# Mutating a minibinder against the pyocin large subunit of Dokdonella koreensis

The binder covers a largely helical face of the target, the pyocin large subunit from Dokdonella koreensis, together with the neighbouring loops and a small patch of strands. The starting design is a 74-residue minibinder with three helices and an acidic N-terminal tail.

Target sequence, possibly one domain of the protein: MPDAVHEETAGYAATRLPLWQQAQGLPATAVAMQHWRKHRHRLPEFANAVQYVEAANTFLRRPPAGTLTKTRANGDRLYYDPARNLLGVASWQGLPRTLFRPYSGMGYWSGL

Starting binder: DAEDEDEKLSPVESARATLEFNRAYVANKKAAGFSKSEIKASVYPQFKADLKQIEGLPTYELTKAAYEEILREI

The predicted pose of the binder on its target:
């Protein structure tokens, strides 16, 4: 695990920028914006991308009771809260790749 | 329905998304009462990490410029 991830986990102080997993040659915040724009129509509880990113980090680091989990072979960790129909994906480094509300709910989770 | 990332961002679009996100972040922190130095400290490690990871890629220069602009706006 990178030391920066450990420092960020230990320092949940309000001064830290929420993290996201970089991909596709884009900086992490651009990737987060892509996913916010893609999923926001089913996430009316968030007013903006910042709330979305903060919620993703909270969900992945402190998932609600009843959240189901599995790990993919590539090290990605998947989290599904059936009570809220929320699915989150973290990279092996513990950084969010996405958070969304699957149309098929539990059926989507079961097929992963 | 998938975690698919089919939307392709040009370097200009990536920089615009970066500005939009970080302007919202800074606005939220100012509204919460954080000082300029606290806000700078909170963003600087992420900015450095992003630039290191995209060094040599088409998004680098405009992303760097976007981050410099955010730092000036704080």
């Amino acid at each position: 695990m990178p030391d920066a991830v450990h420092e960020e986990t230990a320092g949940y102080a309000a001064t830290r920028l929420p993290l996201w997993q970089q991909a596709q040659g884009l900086p992490a915040t651009a990737v987060a914006m892509q996913h916010w724009r893609k999923h926001r129509h089913r996430l009316p509880e968030f007013a903006n991308a910042v709330q979305y990113v903060e919620a993703a980090n909270t969900f992945l680091r402190r998932p609600p009771a009843g959240t189901l989990t599995k790990t993919r072979a590539n090290g990605d960790r998947l989290y599904y809260d059936p009570a809220r129909n929320l699915l989150g994906v973290a990279s092996w480094q513990g950084l969010p790749r996405t958070l969304f509300r699957p149309y098929s709910g539990m059926g989507y989770w079961s097929g992963l | 329905d998938a975690e698919d990332e089919d939307e392709k961002l040009s370097p200009v679009e990536s920089a615009r998304a970066t500005l939009e996100f970080n302007r919202a972040y800074v606005a939220n922190k100012k509204a919460a009462g954080f000082s300029k130095s606290e806000i700078k400290a909170s963003v600087y490690p992420q900015f450095k990490a992003d630039l290191k990871q995209i060094e040599g890629l088409p998004t680098y220069e405009l992303t760097k410029a976007a981050y410099e602009e955010i730092l000036r706006e704080i």

In the starting model, binder helix 1 lays F21 against target T29, M33, A49, V50 and V53, while binder E20 forms a salt bridge with target R37. Helix 2 follows the target's R16 to A28 stretch, and the tail reaches target R72, Y103 and Y108.

Every structure and outcome here comes from computational prediction, with no assay behind it. Each variant is built on and compared with the reference, the top-ranked design at that point. All mutations are in the binder.

## Q46Y and D50L

This pair in helix 2 is predicted to be very harmful. Y46 lies against target L17, as the glutamine does. D50 sits against target P27 and A28 and hydrogen-bonds to the A28 backbone, whereas L50 only rests on target T29. Binder Q53 picks up a bond to A28, but helix 3 loses its contacts with target G25 and P27. Leucine's inability to accept a backbone NH bond is a plausible cost, though the two mutations cannot be separated.

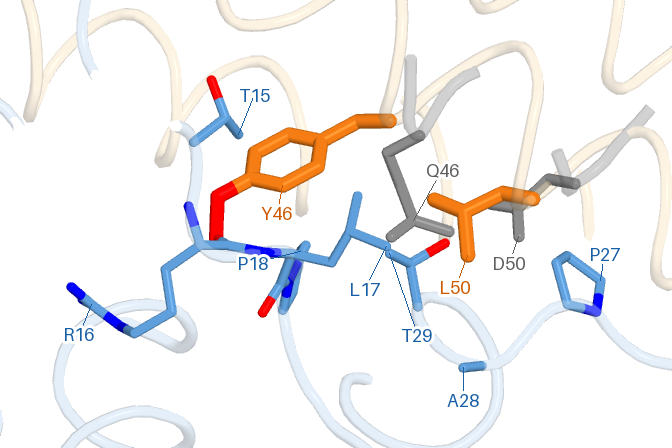
Q46Y and D50L near target L17, P27, A28 and T29, with the old binder laid onto the new pose and old side chains in gray, new ones in orange and target residues in blue. Only one of the repeated predictions is pictured each time, with dashes for its possible hydrogen bonds; the text follows the consensus of the predictions, so the two can differ.

## L9Y and E20P

The calculation disfavors this variant. In the loop before helix 1, position 9 trades leucine's contact with target L26 for a tyrosine contact with target Q34. E20 lies along target M33 and pairs with R37, but proline only grazes them. Proline removes both a charge and a helical backbone NH, which makes it a reasonable suspect, although L9Y may contribute.

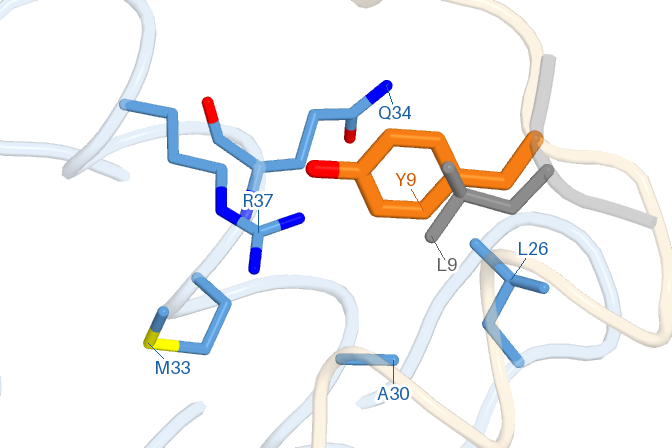
L9Y with target L26, A30, M33, Q34 and R37.

## K29R

K29R, in helix 1, ranks far worse. The lysine only brushes target A14 and T15, and the arginine finds no lasting partner. The binder settles differently on the target, and its tail gives up target Y103 and R72 for H35, K38 and H39. The local contacts do not explain so large a penalty for a charge-preserving swap.

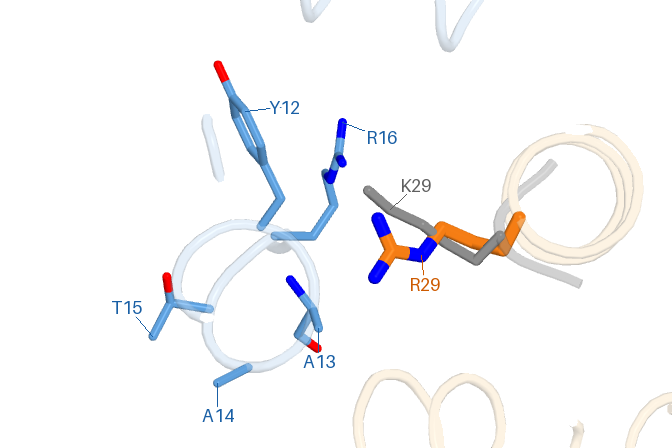
K29R beside target residues Y12 to R16.

## S42P

S42P is expected to hurt badly. The helix 2 serine lies against target T15 and R16 and shares a backbone-to-backbone hydrogen bond with L17. With proline, that bond is gone, only glancing contacts remain, and the binder moves. Proline has no amide hydrogen and restricts the backbone, so it probably fits poorly where the two main chains meet.

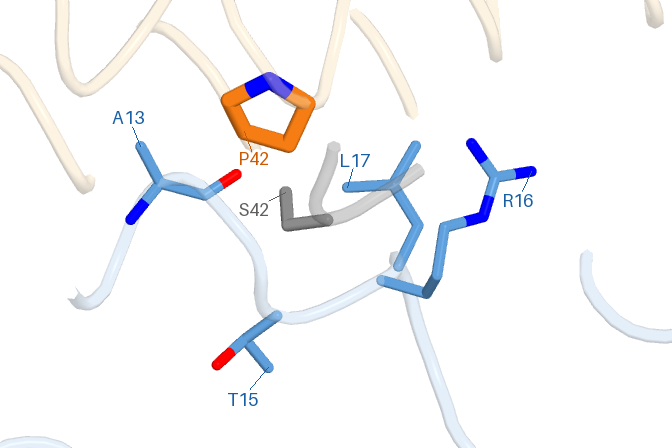
S42P with target A13, T15, R16 and L17.

## Q46W

Tryptophan at position 46 ranks worse than glutamine. The contact moves from target L17 to L19, with no other change noted at the interface. A rigid indole may suit this spot less well than a slim, flexible amide. The earlier variant containing Q46Y agrees with that reading but does not isolate it.

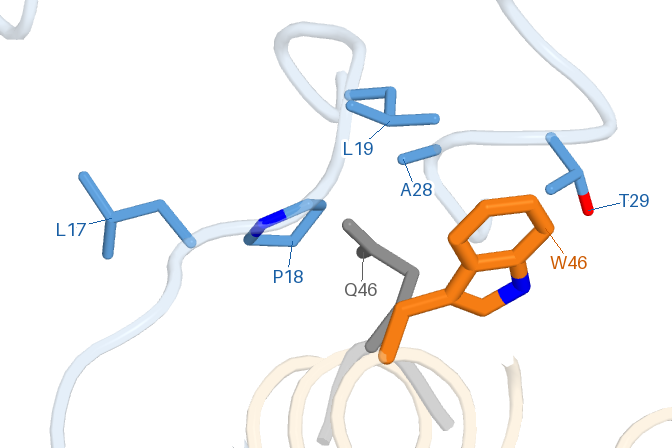
Q46W with target L17, P18, L19, A28 and T29.

## A24L

A24L is predicted to be helpful and becomes the reference. Alanine in helix 1 hardly reaches target V50, while leucine sits against both N48 and V50. Binder F21 also gains target L19. The longer aliphatic side chain probably fills spare room next to F21 and extends the hydrophobic patch. The gain comes even though binder D1 loses target Y103 and Y108.

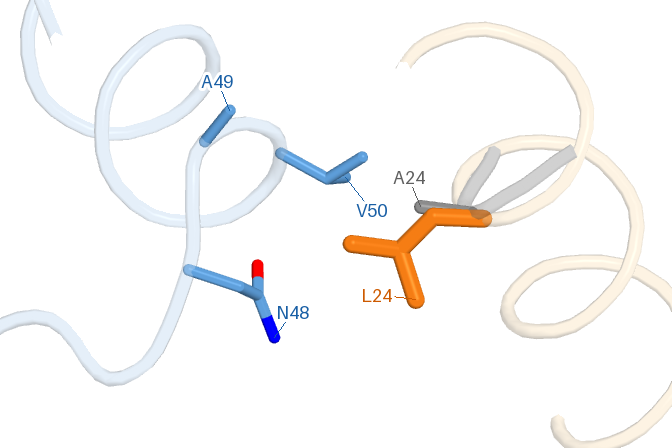
A24L with target N48, A49 and V50.

## Y25F and K29R

Together, these helix 1 mutations are predicted to be harmless but bring no gain, so the reference stays. Without its hydroxyl, the ring at position 25 keeps target V50 and exchanges L19 for L17. R29 again has no stable partner, where the lysine grazes target E54. The large penalty seen for K29R alone does not recur, so it may depend on the background or be offset by Y25F.

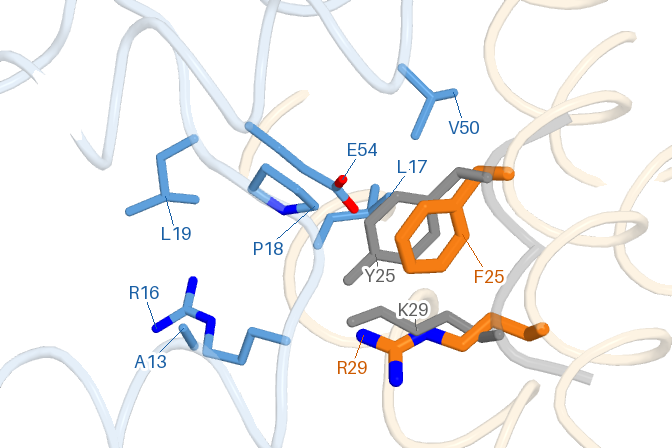
Y25F and K29R with target L17, L19, V50 and E54 among the residues drawn.

## A49V and Y67D

This combination is strongly disfavored by the calculation. Binder A49, in helix 2, is just within reach of target P18, and in this reference Y67 of helix 3 hydrogen-bonds to target T29. Neither replacement holds a contact, and binder Q46 and D50 lose interactions with target L19 and A28. Valine is a poorer helix former than alanine, and aspartate lacks tyrosine's reach, so either could be responsible.

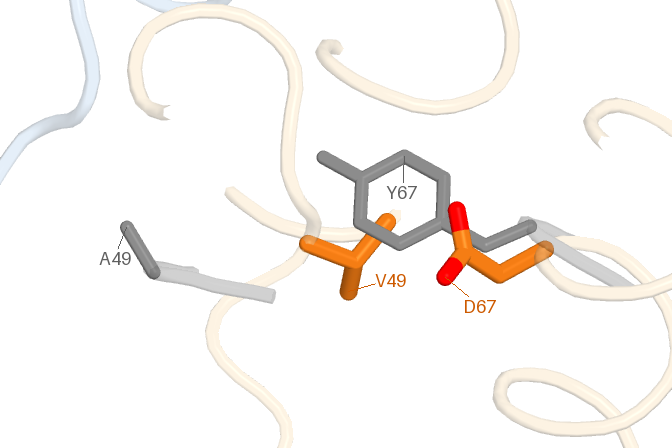
Y67D and A49V, with the old binder laid onto the new pose and no target residue near enough to draw.

## L24W

L24W ranks far below the reference. Tryptophan keeps target N48 but loses V50. The disturbance also reaches helix 2, where Q46 and D50 lose their hydrogen bonds to the backbone of target L19 and A28. Taken with A24L, this suggests a site of limited size, which alanine underfills and tryptophan overfills.

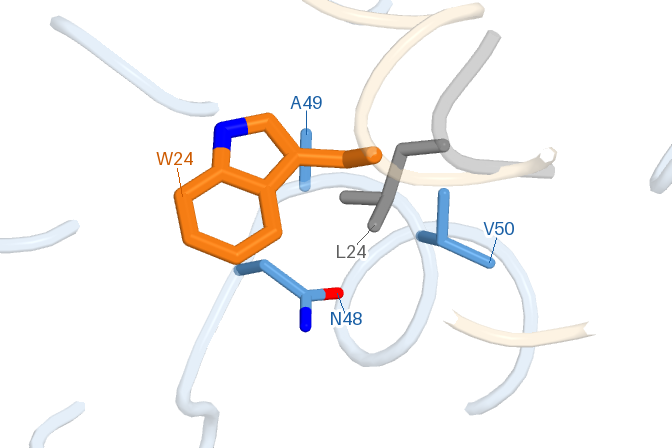
L24W with target N48, A49 and V50.

## S42A and P45D

These helix 2 mutations are expected to hurt. Position 42 moves from target R16 to T15. P45 lightly touches target R16, but the aspartate forms no salt bridge with it and only skims L17. The tail gains contacts, while binder Q46, D50 and Y67 lose interactions with target L19, A28 and T29. Helix 2 may be seated less well, though neither mutation can be singled out.

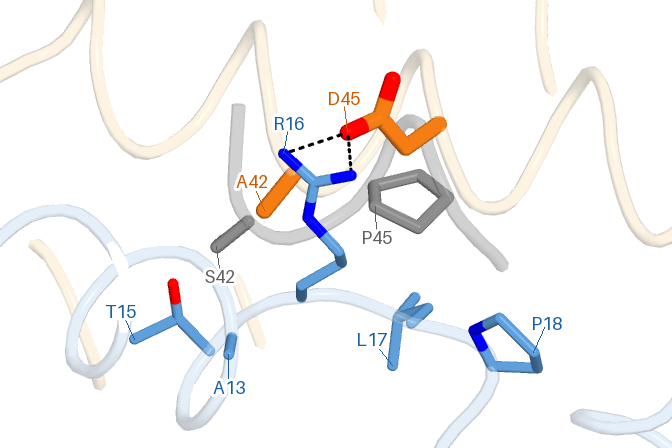
P45D and S42A with target A13 and T15 to P18.

## F21R

F21R is predicted to be severely harmful. In the reference, the phenyl ring nestles among target L19, T29, M33, A49, V50 and V53. With arginine, the prediction cannot place the binder reliably, so no new contacts can be read. Burying a charge in this mostly nonpolar pocket would be costly, and the result points to F21 as an anchor.

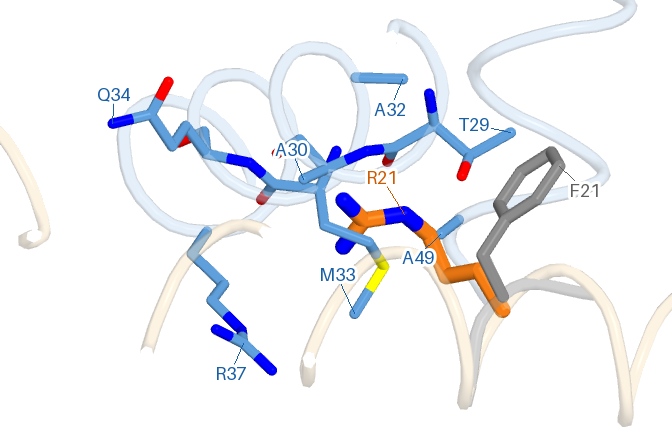
F21R, with the variant laid onto the earlier design's pose, near target T29, M33 and A49.

## P45D and T63R

The calculation heavily disfavors this pair. D45 makes no persistent contact, giving up proline's light touch on target R16. In helix 3, R63 rests on target P27, as the threonine does. Binder A17, F21 and Q46 lose interactions with target A30 and L19. Both variants containing P45D rank worse, which casts suspicion on it, but it is never tested alone.

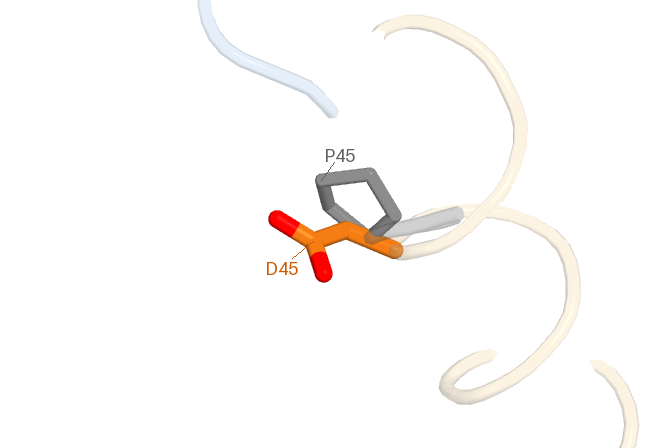
P45D, with the old binder laid onto the new pose and no target residue within drawing range.

## E3F

E3F leaves the ranking essentially unchanged and is not kept. In this reference the tail glutamate has no consistent partner, whereas phenylalanine lies against target R72, V89, T98, F100 and Y108. An aromatic ring suits that patch chemically, yet the added contact brings no predicted benefit, perhaps because the tail is loosely held.

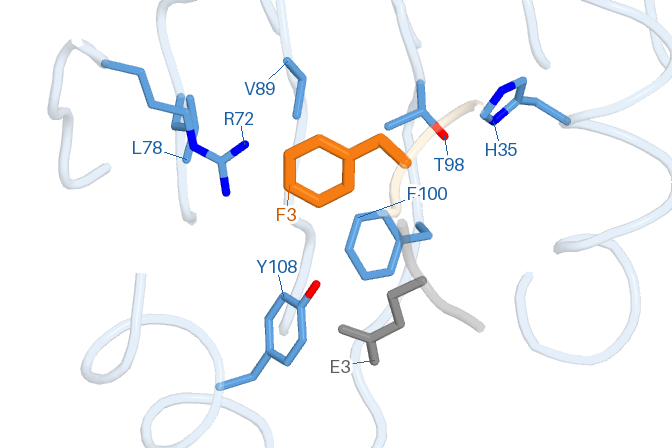
E3F, with the old binder laid onto the new pose, near target R72, V89, T98, F100 and Y108.

## Y25F and D50E

This variant is favored by the calculation, and both mutations pass into the new reference. F25 keeps target V50 and lets go of L19. Like the aspartate, E50 lies against target P27 and A28, but it extends to T29, hydrogen-bonding to both its backbone and its side chain in place of the A28 bond. Binder D1 also gains target P102, Y103 and Y108.

The extra methylene plausibly brings the carboxylate to a better set of donors at this end of the target helix. Y25F gives no gain when paired with K29R, which hints that D50E matters more, but neither is tested alone.

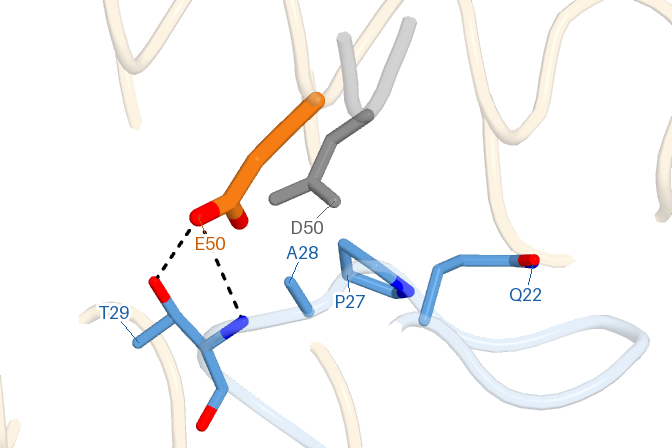
D50E with target Q22, P27, A28 and T29.

## Q53E

Q53E, in helix 2, is predicted to be harmless, with no advantage that would carry it forward. Glutamate keeps the contact with target Q22 but loses glutamine's hydrogen bond to the A28 backbone, and the tail loosens at target K38, P102 and Y103. These interactions appear dispensable, perhaps because binder E50 already secures the A28 region.

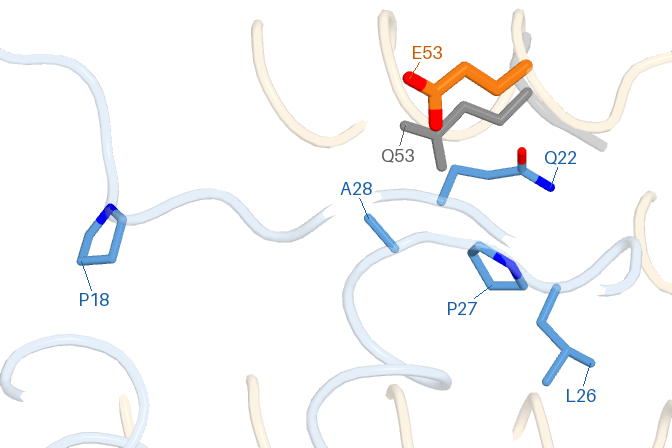
Q53E with target P18, Q22, L26, P27 and A28.

## A17N and Q53E

With A17N alongside Q53E, the design ranks worse. Binder A17, in helix 1, simply rests on target M33. Asparagine adds contact with target A30 and hydrogen bonds to the A30 backbone and R37, while E53 again keeps only Q22. Since Q53E alone is neutral, A17N is the likely cause. Its new bonds may not repay the cost of burying a polar group that is also a weak helix former.

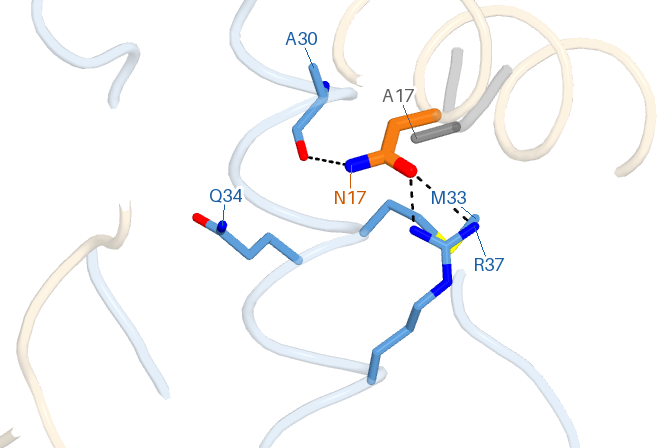
A17N with target A30, M33, Q34 and R37.

## E3L and E50I

This pair is expected to hurt substantially. In the current reference, E3 forms a salt bridge with target R72 and touches V89 and F100. Leucine lies against R72, F100 and L112, and binder D4 takes over the bridge. I50 keeps only target P27, losing A28 and the hydrogen bonds to T29. E50I is the stronger suspect, since a hydrophobic residue is tolerated at position 3 in E3F and the D50L variant also fares very poorly.

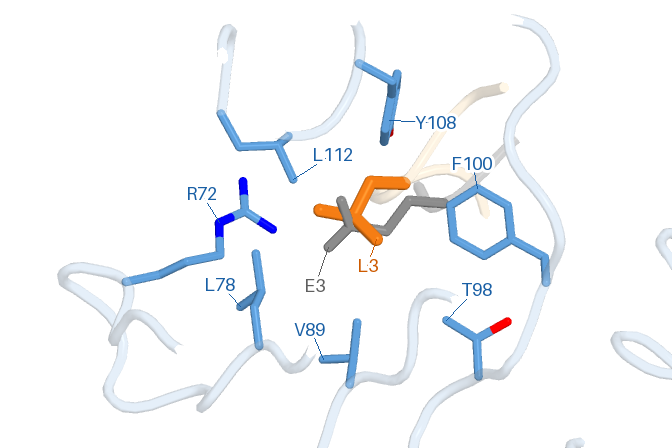
E3L with target R72, V89, F100 and L112 among the residues drawn.

## I54V

I54V, in helix 2, ranks about level with the reference and is not adopted. The shorter valine keeps target P27 but loses L26, and binder T59 loses its bond to the target G25 backbone. Contacts gained elsewhere, including binder T18 with target T29, may compensate.

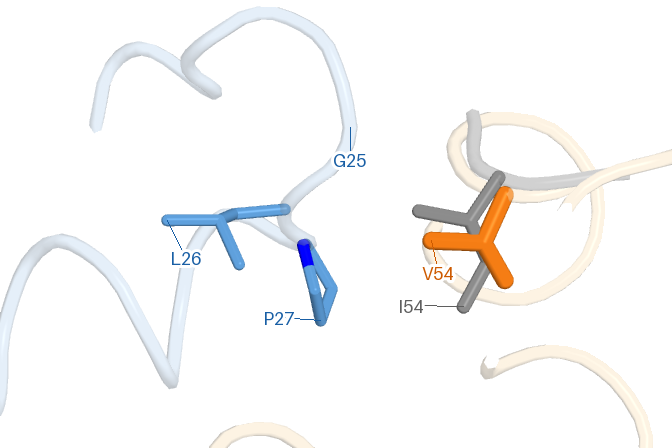
I54V with target G25, L26 and P27.

## The resulting design

The best design overall carries A24L, Y25F and D50E. It ranks better than the start, and its interface is predicted with confidence.

Final binder: DAEDEDEKLSPVESARATLEFNRLFVANKKAAGFSKSEIKASVYPQFKAELKQIEGLPTYELTKAAYEEILREI

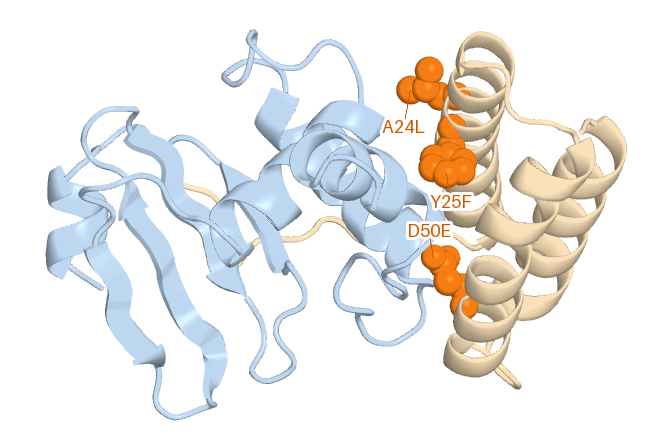
The whole final complex, with the target in pale blue, the binder in pale orange and the side chains that differ from the start as orange spheres.

## What this target wants from a binder

The predictions favor a hydrophobic centre on binder helix 1. F21 fills the pocket around target M33, A49, V50 and V53, and arginine in its place is strongly disfavored. Position 24 does best with a medium aliphatic side chain against target N48 and V50, with leucine ahead of both alanine and tryptophan. An aromatic ring at 25 also meets V50 and seems not to need a hydroxyl. Beside target M33 and R37, the results support keeping a small residue at 17 and glutamate at 20, though that evidence comes from paired mutations.

On helix 2, the calculation favors a carboxylate at position 50 to hydrogen-bond in the target's A28 and T29 region. The best design has glutamate there, and both variants with a hydrophobic replacement rank far worse. Along the target's T15 to L19 stretch, it prefers the original S42, P45 and Q46, and it disfavors proline at 42, tryptophan at 46 and both variants with aspartate at 45. Keeping K29 and Y67 is the cautious choice.

Positions 3, 53 and 54 each tolerate a substitution without predicted gain. Extra contacts alone do not earn a better ranking on this surface, where the favored side chains appear to be those that match the size and polarity of their site.